The starting design is a 67-residue minibinder modelled against a resolvase/invertase-type recombinase catalytic domain-containing protein from Bacillota. Its first helix lies across a target helix, while its third strand pairs with a target strand. All structures and outcomes here come from computation, and none from laboratory measurement.

Target: MKKQKTEVVVYFPYGDKEKEKLVKNYCKNNDYKIVQIFRGSNDIDLDDIMWDKAIFKMYNTIIDLSKKHKIEKVILYELNDLNYGLHSQIAICEYMLQVDVIVETIKQGEYVLDFNFDSSLEIIS

Starting binder: EFSKEEIILFRVIVRRLIDSGEIDDDVEVELLEVVDEDENTIIYRLRITKPDGTIIYAEVKLPLRFR

Predicted structure:
């Protein structure tokens, strides 16, 4: 029987040695193979206009890695490490799901898609 | 009128709805309202216009959930 490790990418804030250790140890304890490391910026005020470019870069890098790897998850400590905004947190998790990558956090758990769509009325125009 | 973050998530919602088959890819979708229902749940209210002029009002509820 062939056993393959779950391949993941990891993210932690730039210069945060404690979260770097937590994320790497978490992957070791779960037998995850780290394929790529992303380090972020803690200067949200300077990067706010450029926020979607940073997330887009990570998204495209994962797509490129998926040509040679089966990337299954993004591992991080908590979603606030990526962005404090609820809209942005959901959008990031959903972008990753669109390429079959699950966002898993140490503090919060594994993100679950739970969109509820309710279309109810046709309006006479 | 809508923040950058709201527009980004709106685009994600539309793509998700098309991919799931809830709406066709030839409709027009307009974001009408964003409501923060609570600390972890957002509601997006949409106006969907079909090519034949039919208008549908819809609501997408998005809880931030983990297992």

Along the binder's helix, Ile8, Leu9 and Val12 cover a patch formed by the target's Trp51, His87, Ile90, Ala91 and Tyr95, and Arg16 makes a salt bridge with target Glu94. Binder residues 55 to 67 form backbone hydrogen bonds along the target's stretch from Glu110 to Ile123. The target's Phe115 and Phe117 touch both helix and sheet.

Each step changes the baseline, the best design so far. Swaps come in groups, so individual effects can only be inferred. Residues numbered above 67 always belong to the target; lower-numbered ones are the binder's unless stated.

## Step 1: Loop residues

With E22S/E39F/N40L, computed binding goes down sharply, and the complex cannot be modelled reliably. Glu22 originally rests on Phe117, which a short serine may not reach. The other swaps put hydrophobic groups in a loop that only grazes Leu86.

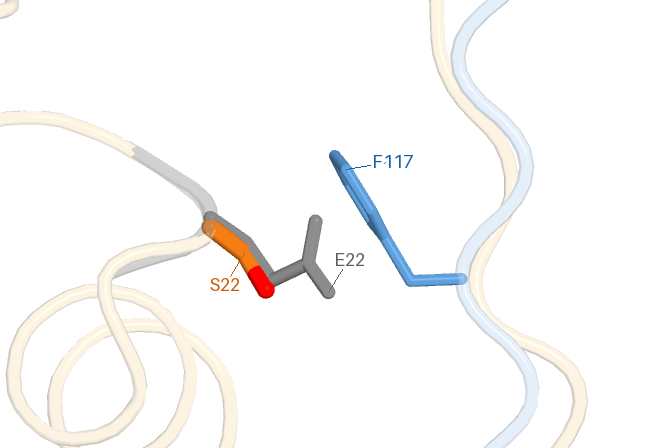
E22S beside Phe117, with the variant overlaid on the earlier pose, the old side chain gray, the new one orange and target residues blue. Each close-up shows one of several predicted models, with close polar atoms joined by dashes; a bond that most other predictions lack is treated as absent in the text.

## Step 2: Mid-helix and loop

V12I/I13H/E22L also sends computed binding far down, leaving the binder's placement uncertain. In the baseline, Val12 meets Glu94 and Tyr95, Ile13 meets Phe115, and Glu22 meets Phe117. Polar histidine may be a poor substitute for isoleucine against the ring.

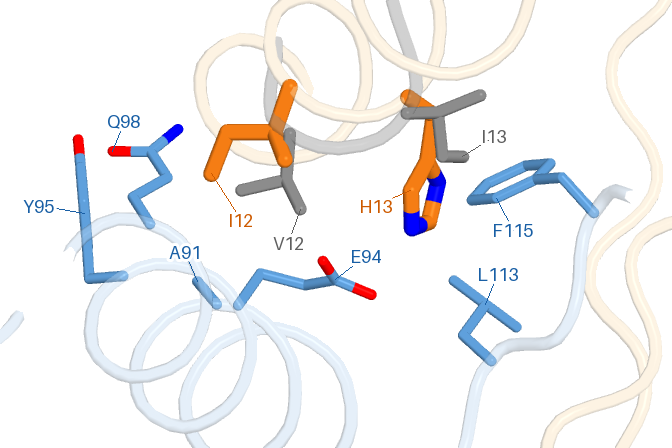
V12I and I13H with the target's Glu94, Tyr95 and Phe115.

## Step 3: Helix start and sheet

Computed binding goes down with E5M/V34R/I56V. Met5 removes a like-charge pairing with target Asp48 and touches Ala91 and Ile92, while Arg34 settles against His87. However, Asp36 and Tyr44 lose their hydrogen bonds to His87, and Val56 loosens from Glu122, which may outweigh the gains.

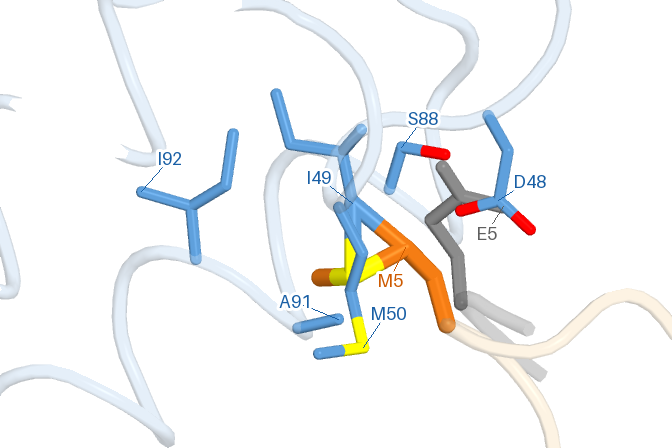
E5M near the target's Asp48, Ala91 and Ile92, with the old binder overlaid on the new pose.

## Step 4: Positions 5, 44 and 66

E5D/Y44F/F66E brings a steep fall in computed binding and no dependable model. Asp5 keeps the negative charge near target Asp48, and Phe44 lacks the hydroxyl that bonded to His87. Glu66 replaces a ring nestled against Leu79 and Tyr111 with a charge, probably a costly exchange.

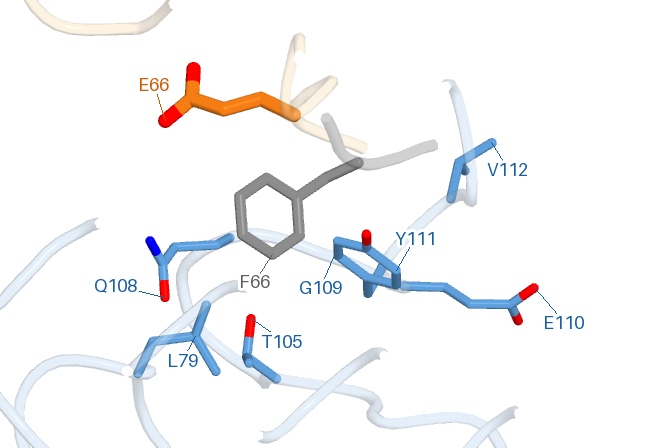
F66E near the target's Leu79 and Tyr111, with the variant overlaid on the earlier pose.

## Step 5: Helix face and pairing strand

After L9Y/E59A, computed binding goes down heavily and no trustworthy arrangement emerges. Leu9 fits against His87, Ile90 and Ala91, where tyrosine may be too bulky. Glu59 bonds to Asp118 through its backbone, which alanine could in principle do too.

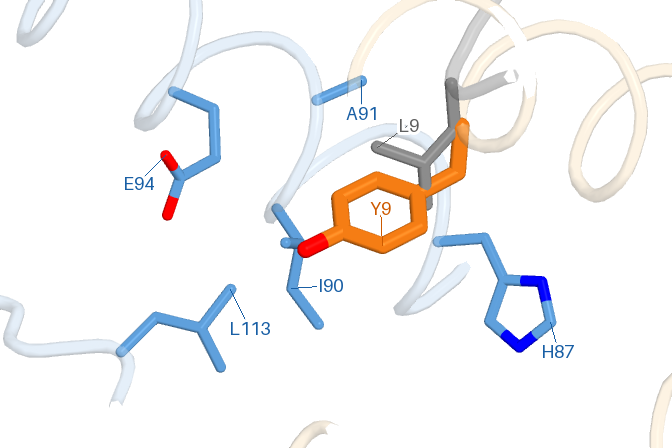
L9Y with the target's His87, Ile90 and Ala91.

## Step 6: Beside the phenylalanines

I13Q/A58S lowers computed binding. Gln13 gives up isoleucine's contact with Phe115, and Leu62 slips off Ile90. Ser58 still touches Phe117 and Ser119, so the lost hydrophobic cover on Phe115 is the more visible explanation.

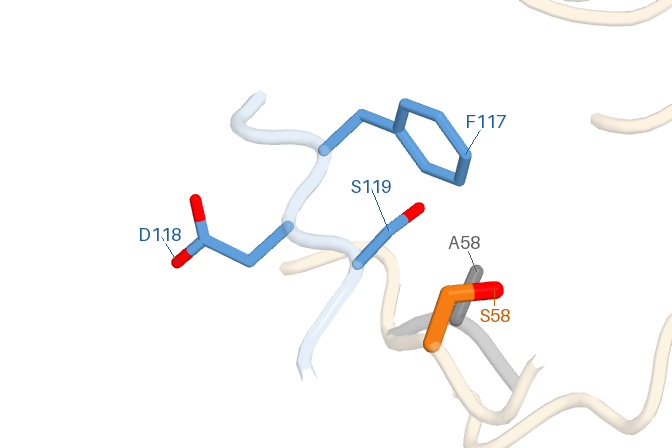
A58S with the target's Phe117 and Ser119.

## Step 7: The first two strands

With V34T/I42L, computed binding goes up, and this becomes the baseline. Thr34, like valine, only brushes His87. Leu42 retains Leu86 and His87 and also reaches Ile90, although Tyr57 loses a backbone bond to Leu121. Leucine's different branching may fit this surface better.

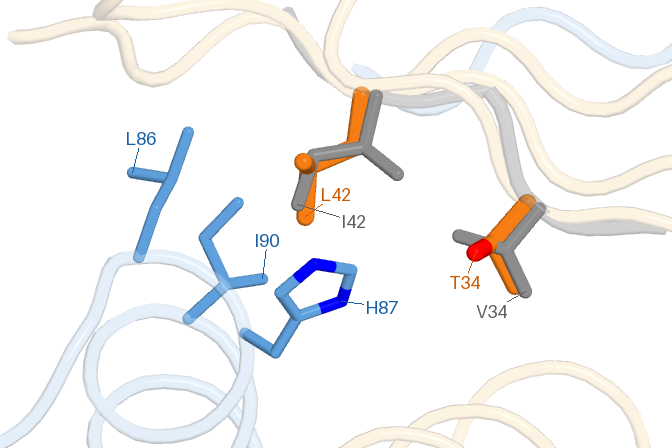
I42L and V34T with the target's Leu86, His87 and Ile90.

## Step 8: Across the sheet

T41V/Y44N/V60Y drives computed binding far down. Val41 stays peripheral, while Asn44 loses tyrosine's packing and hydrogen bond with His87. Asp36 lets go of His87 too, though Thr34 now bonds to it. Tyr60 keeps both phenylalanines but may crowd its neighbors: Arg16 leaves Phe115, and Ile48 leaves Phe117.

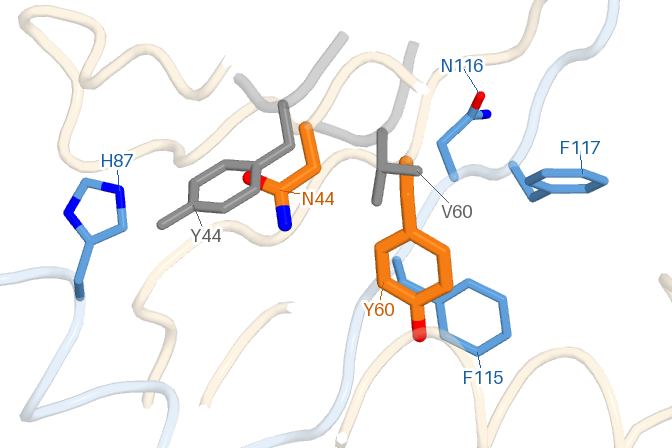
V60Y and Y44N with the target's His87, Phe115 and Phe117.

## Step 9: Positions 36, 60 and 61

Computed binding holds roughly level with D36Q/V60L/K61T, and the baseline stays. Gln36 trades the His87 hydrogen bond for contact with Leu86, Leu60 keeps both phenylalanines, and Thr61 preserves the backbone bond to Asn116. Ile13 and Leu62 lose some packing, so gains and losses may cancel.

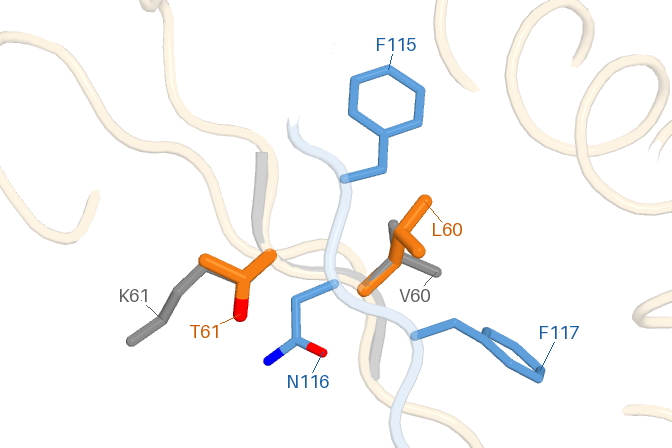
V60L and K61T with the target's Phe115, Asn116 and Phe117.

## Step 10: Helix, loop and strand

I8V/N40E/P63R makes computed binding go up, and all three swaps join the baseline. Val8 touches the target's Ile49 and Tyr95 as well as its Trp51, while Glu40 stays marginal. Arg63 forms a backbone hydrogen bond with Asp114, plausibly because it has the amide hydrogen that proline lacks. Leu17 gains Phe115 and Leu62 gains Leu113, though Leu42 and Leu62 leave Ile90.

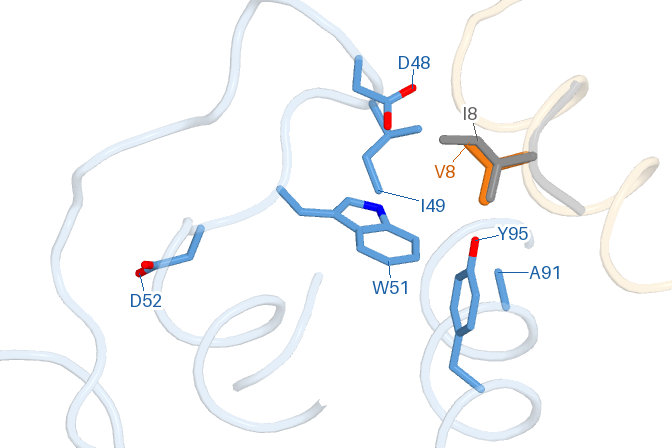
I8V with the target's Ile49, Trp51 and Tyr95.

## Step 11: Three aromatic rings

V12H/E39Y/L42W causes a large drop in computed binding. His12 hydrogen-bonds to Glu94 but abandons Tyr95, Trp42 exchanges Leu86 for Ile90, and Tyr39 finds no lasting partner. The rings may disturb the fit, since Val8 also loses target Trp51 and Asp36 its bond to His87.

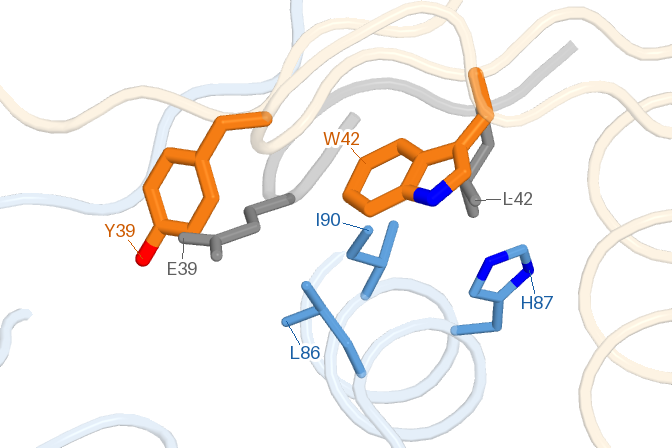
L42W and E39Y with the target's Leu86, His87 and Ile90.

## Step 12: Positions 17 and 44

Computed binding goes down steeply with L17Y/Y44R. Tyr17 bonds to Glu94 and keeps Phe115 but leaves Phe117, as does Glu22, while Ile18 picks up both rings. Arg44 hardly reaches His87. The helix appears to shift, and the new contacts seem not to repay the losses.

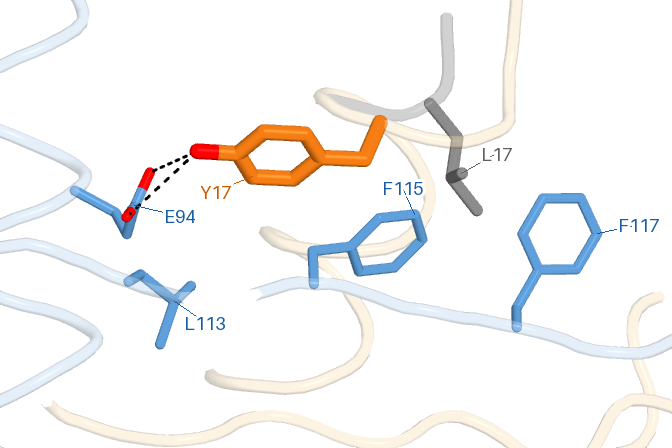
L17Y with the target's Glu94, Phe115 and Phe117.

## Step 13: The strand's end

For K61Y/R65M/F66K, computed binding is far lower. Tyr61 and Met65 keep their backbone bonds, but uncharged methionine forfeits the salt bridge to Asp114. Lys66 retains Gln108 and Tyr111 while losing Leu79, Gly109 and Glu110, suggesting that a flexible chain fills this pocket less well than a ring.

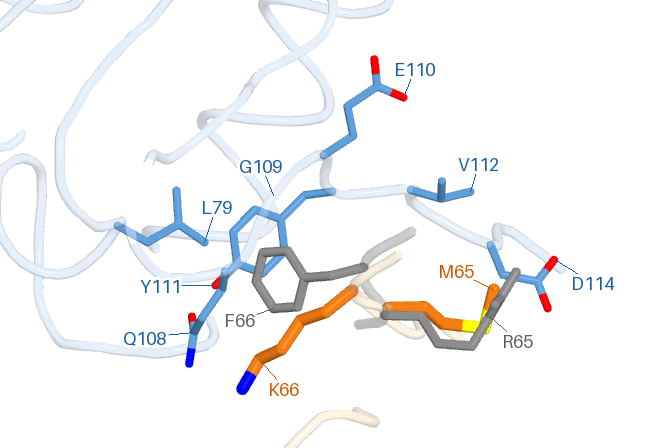
F66K and R65M with the target's Leu79, Tyr111 and Asp114.

## Step 14: Positions 8, 56 and 62

V8N/I56A/L62P takes computed binding a long way down. Polar Asn8 leaves the target's Ile49, Trp51 and Tyr95 for its Met50, and Ala56 only skims Leu121. Pro62 trades Leu113 for Ile90 and may strain the strand, since proline restricts the backbone.

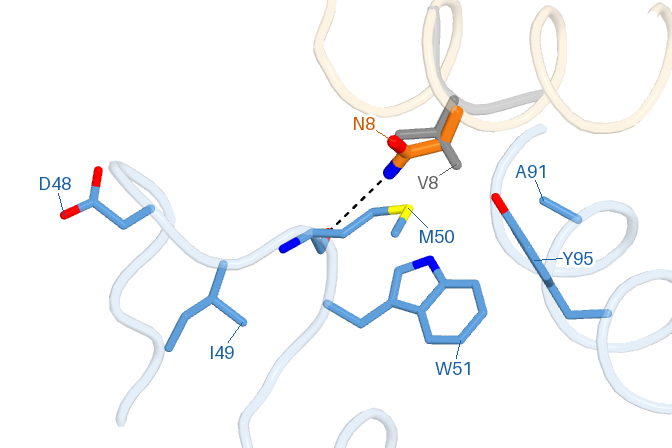
V8N with the target's Ile49, Met50, Trp51 and Tyr95.

## Step 15: Two positive charges

With L62R/L64K, computed binding goes down sharply. Arg62 loses Leu113 but bonds to Glu94 and Tyr111, while Lys64 loses its packing on Tyr111 and bonds to Gln89. These polar links probably fail to repay the cost of placing charges among hydrophobic residues.

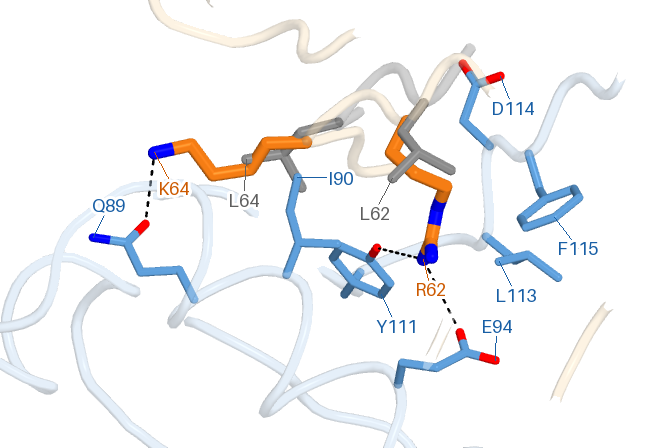
L64K and L62R with the target's Gln89, Glu94, Tyr111 and Leu113.

## Step 16: The helix face

L9S/V12Y cuts computed binding severely. Tyr12 keeps Glu94 and Tyr95 and adds Gln98, but Ser9 loses Ile90 and scarcely meets His87 or Ala91. The small polar side chain probably leaves a gap.

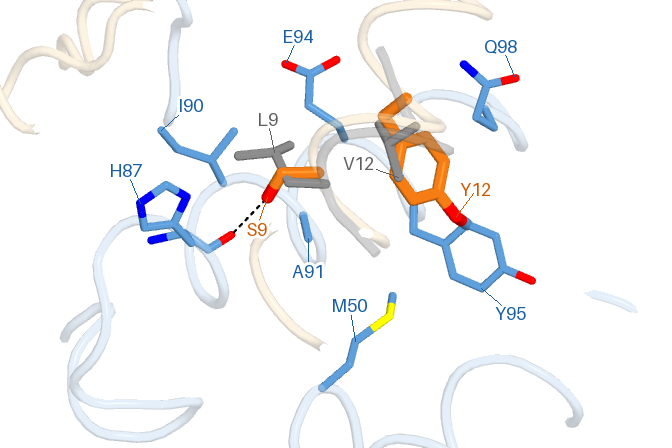
V12Y and L9S with the target's Ile90, Ala91, Tyr95 and Gln98.

## Step 17: Hydrophobic sheet positions

Computed binding falls far with L42N/I55K/F66M. Asn42 keeps leucine's partners but sets an amide against Leu86, Lys55 loses Ile124, and Met66 keeps most of the pocket except Gly109. The contact changes are modest for such a fall; weaker hydrophobic packing may contribute.

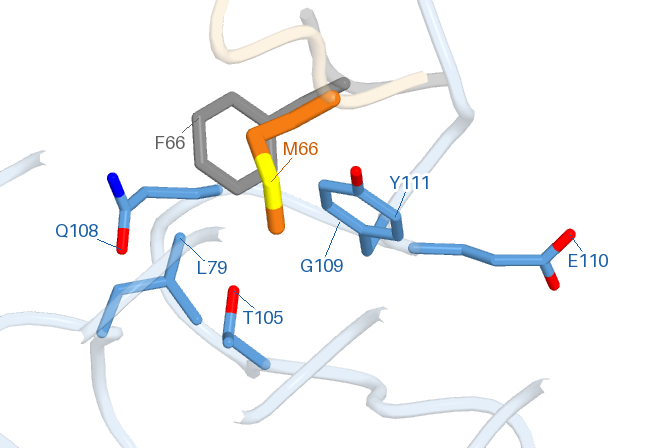
F66M with the target's Leu79, Gly109 and Tyr111.

## Step 18: Positions 9 and 12

Under L9A/V12I, computed binding again goes down heavily. Ile12 adds Ala91, but Ala9 loses Ile90 and nearly all touch with His87 and Ala91. Alanine is nonpolar and helix-friendly, so together with the serine and tyrosine variants this suggests that size matters at position 9.

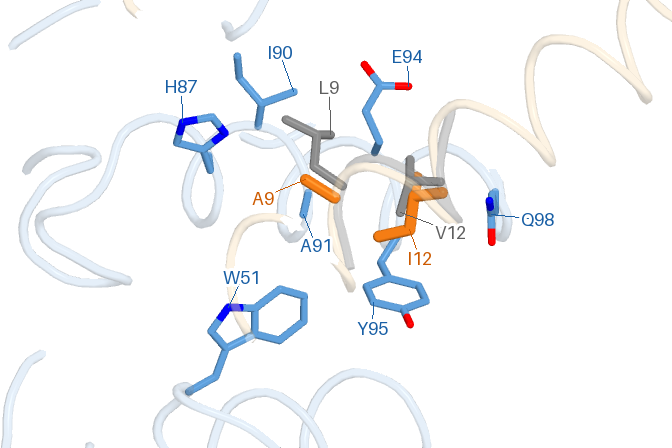
V12I and L9A with the target's His87, Ile90, Ala91 and Tyr95.

## Step 19: Positions 42 and 62

L42V/L62R makes computed binding go down. Val42 keeps Leu86 and His87. Arg62 leaves Leu113, forming a salt bridge with Glu94 and hydrogen bonds to Tyr111 and the Asp114 backbone, while Val8 loses target Trp51. The fall is smaller than in step 15, which hints that keeping Leu64 matters.

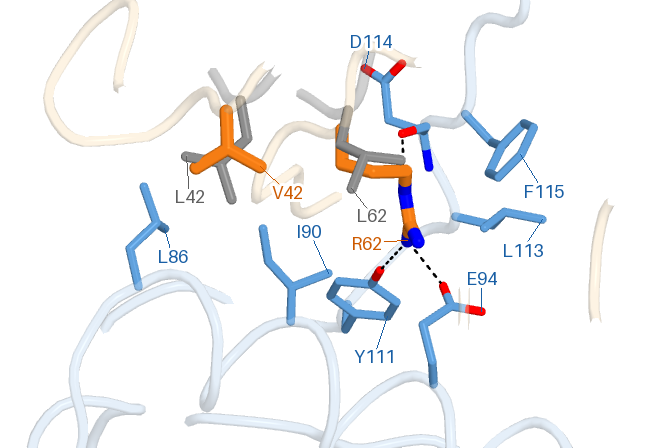
L62R and L42V with the target's Leu86, Glu94, Tyr111 and Asp114.

## The resulting design

The best design is the baseline from step 10, carrying I8V/V34T/N40E/I42L/P63R. Its computed binding is far above the starting design's, and its interface is modelled with confidence.

Final binder: EFSKEEIVLFRVIVRRLIDSGEIDDDVEVELLETVDEDEETLIYRLRITKPDGTIIYAEVKLRLRFR

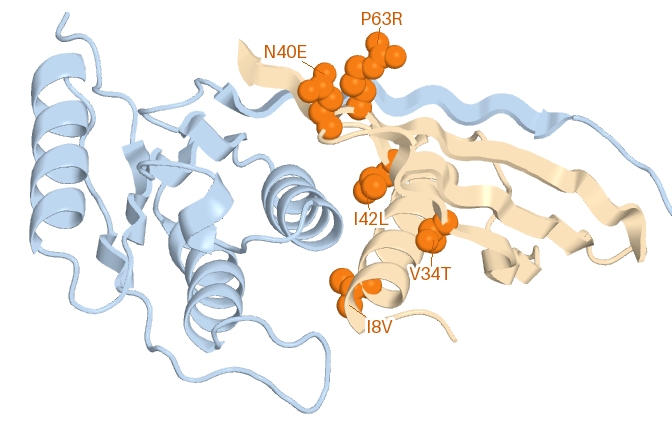
The whole final complex, with the target pale blue, the binder pale orange and side chains changed from the start as orange spheres.

## What this target wants

The predictions favor a binder strand that pairs with the target from Glu110 to Ser120, with a backbone hydrogen-bond donor at position 63. Along it, they favor aliphatic residues at 60, 62 and 64, arginines at 65 and 67 facing Asp114 and Glu110, and phenylalanine at 66 against Leu79 and Tyr111.

On the helix, the favored pattern is valine at 8 and 12, leucine at 9, and Ile13 and Leu17 covering the target's phenylalanines, with Arg16 paired to Glu94. Leu42 and Tyr44 suit the surface around Leu86 and His87.

The predictions argue against proline in the pairing strand, polar or charged groups at the hydrophobic positions, shrinking Leu9, replacing Tyr44, and adding large rings where aliphatic side chains already fit. New salt bridges and hydrogen bonds repeatedly accompany lower computed binding when they come at the expense of that packing.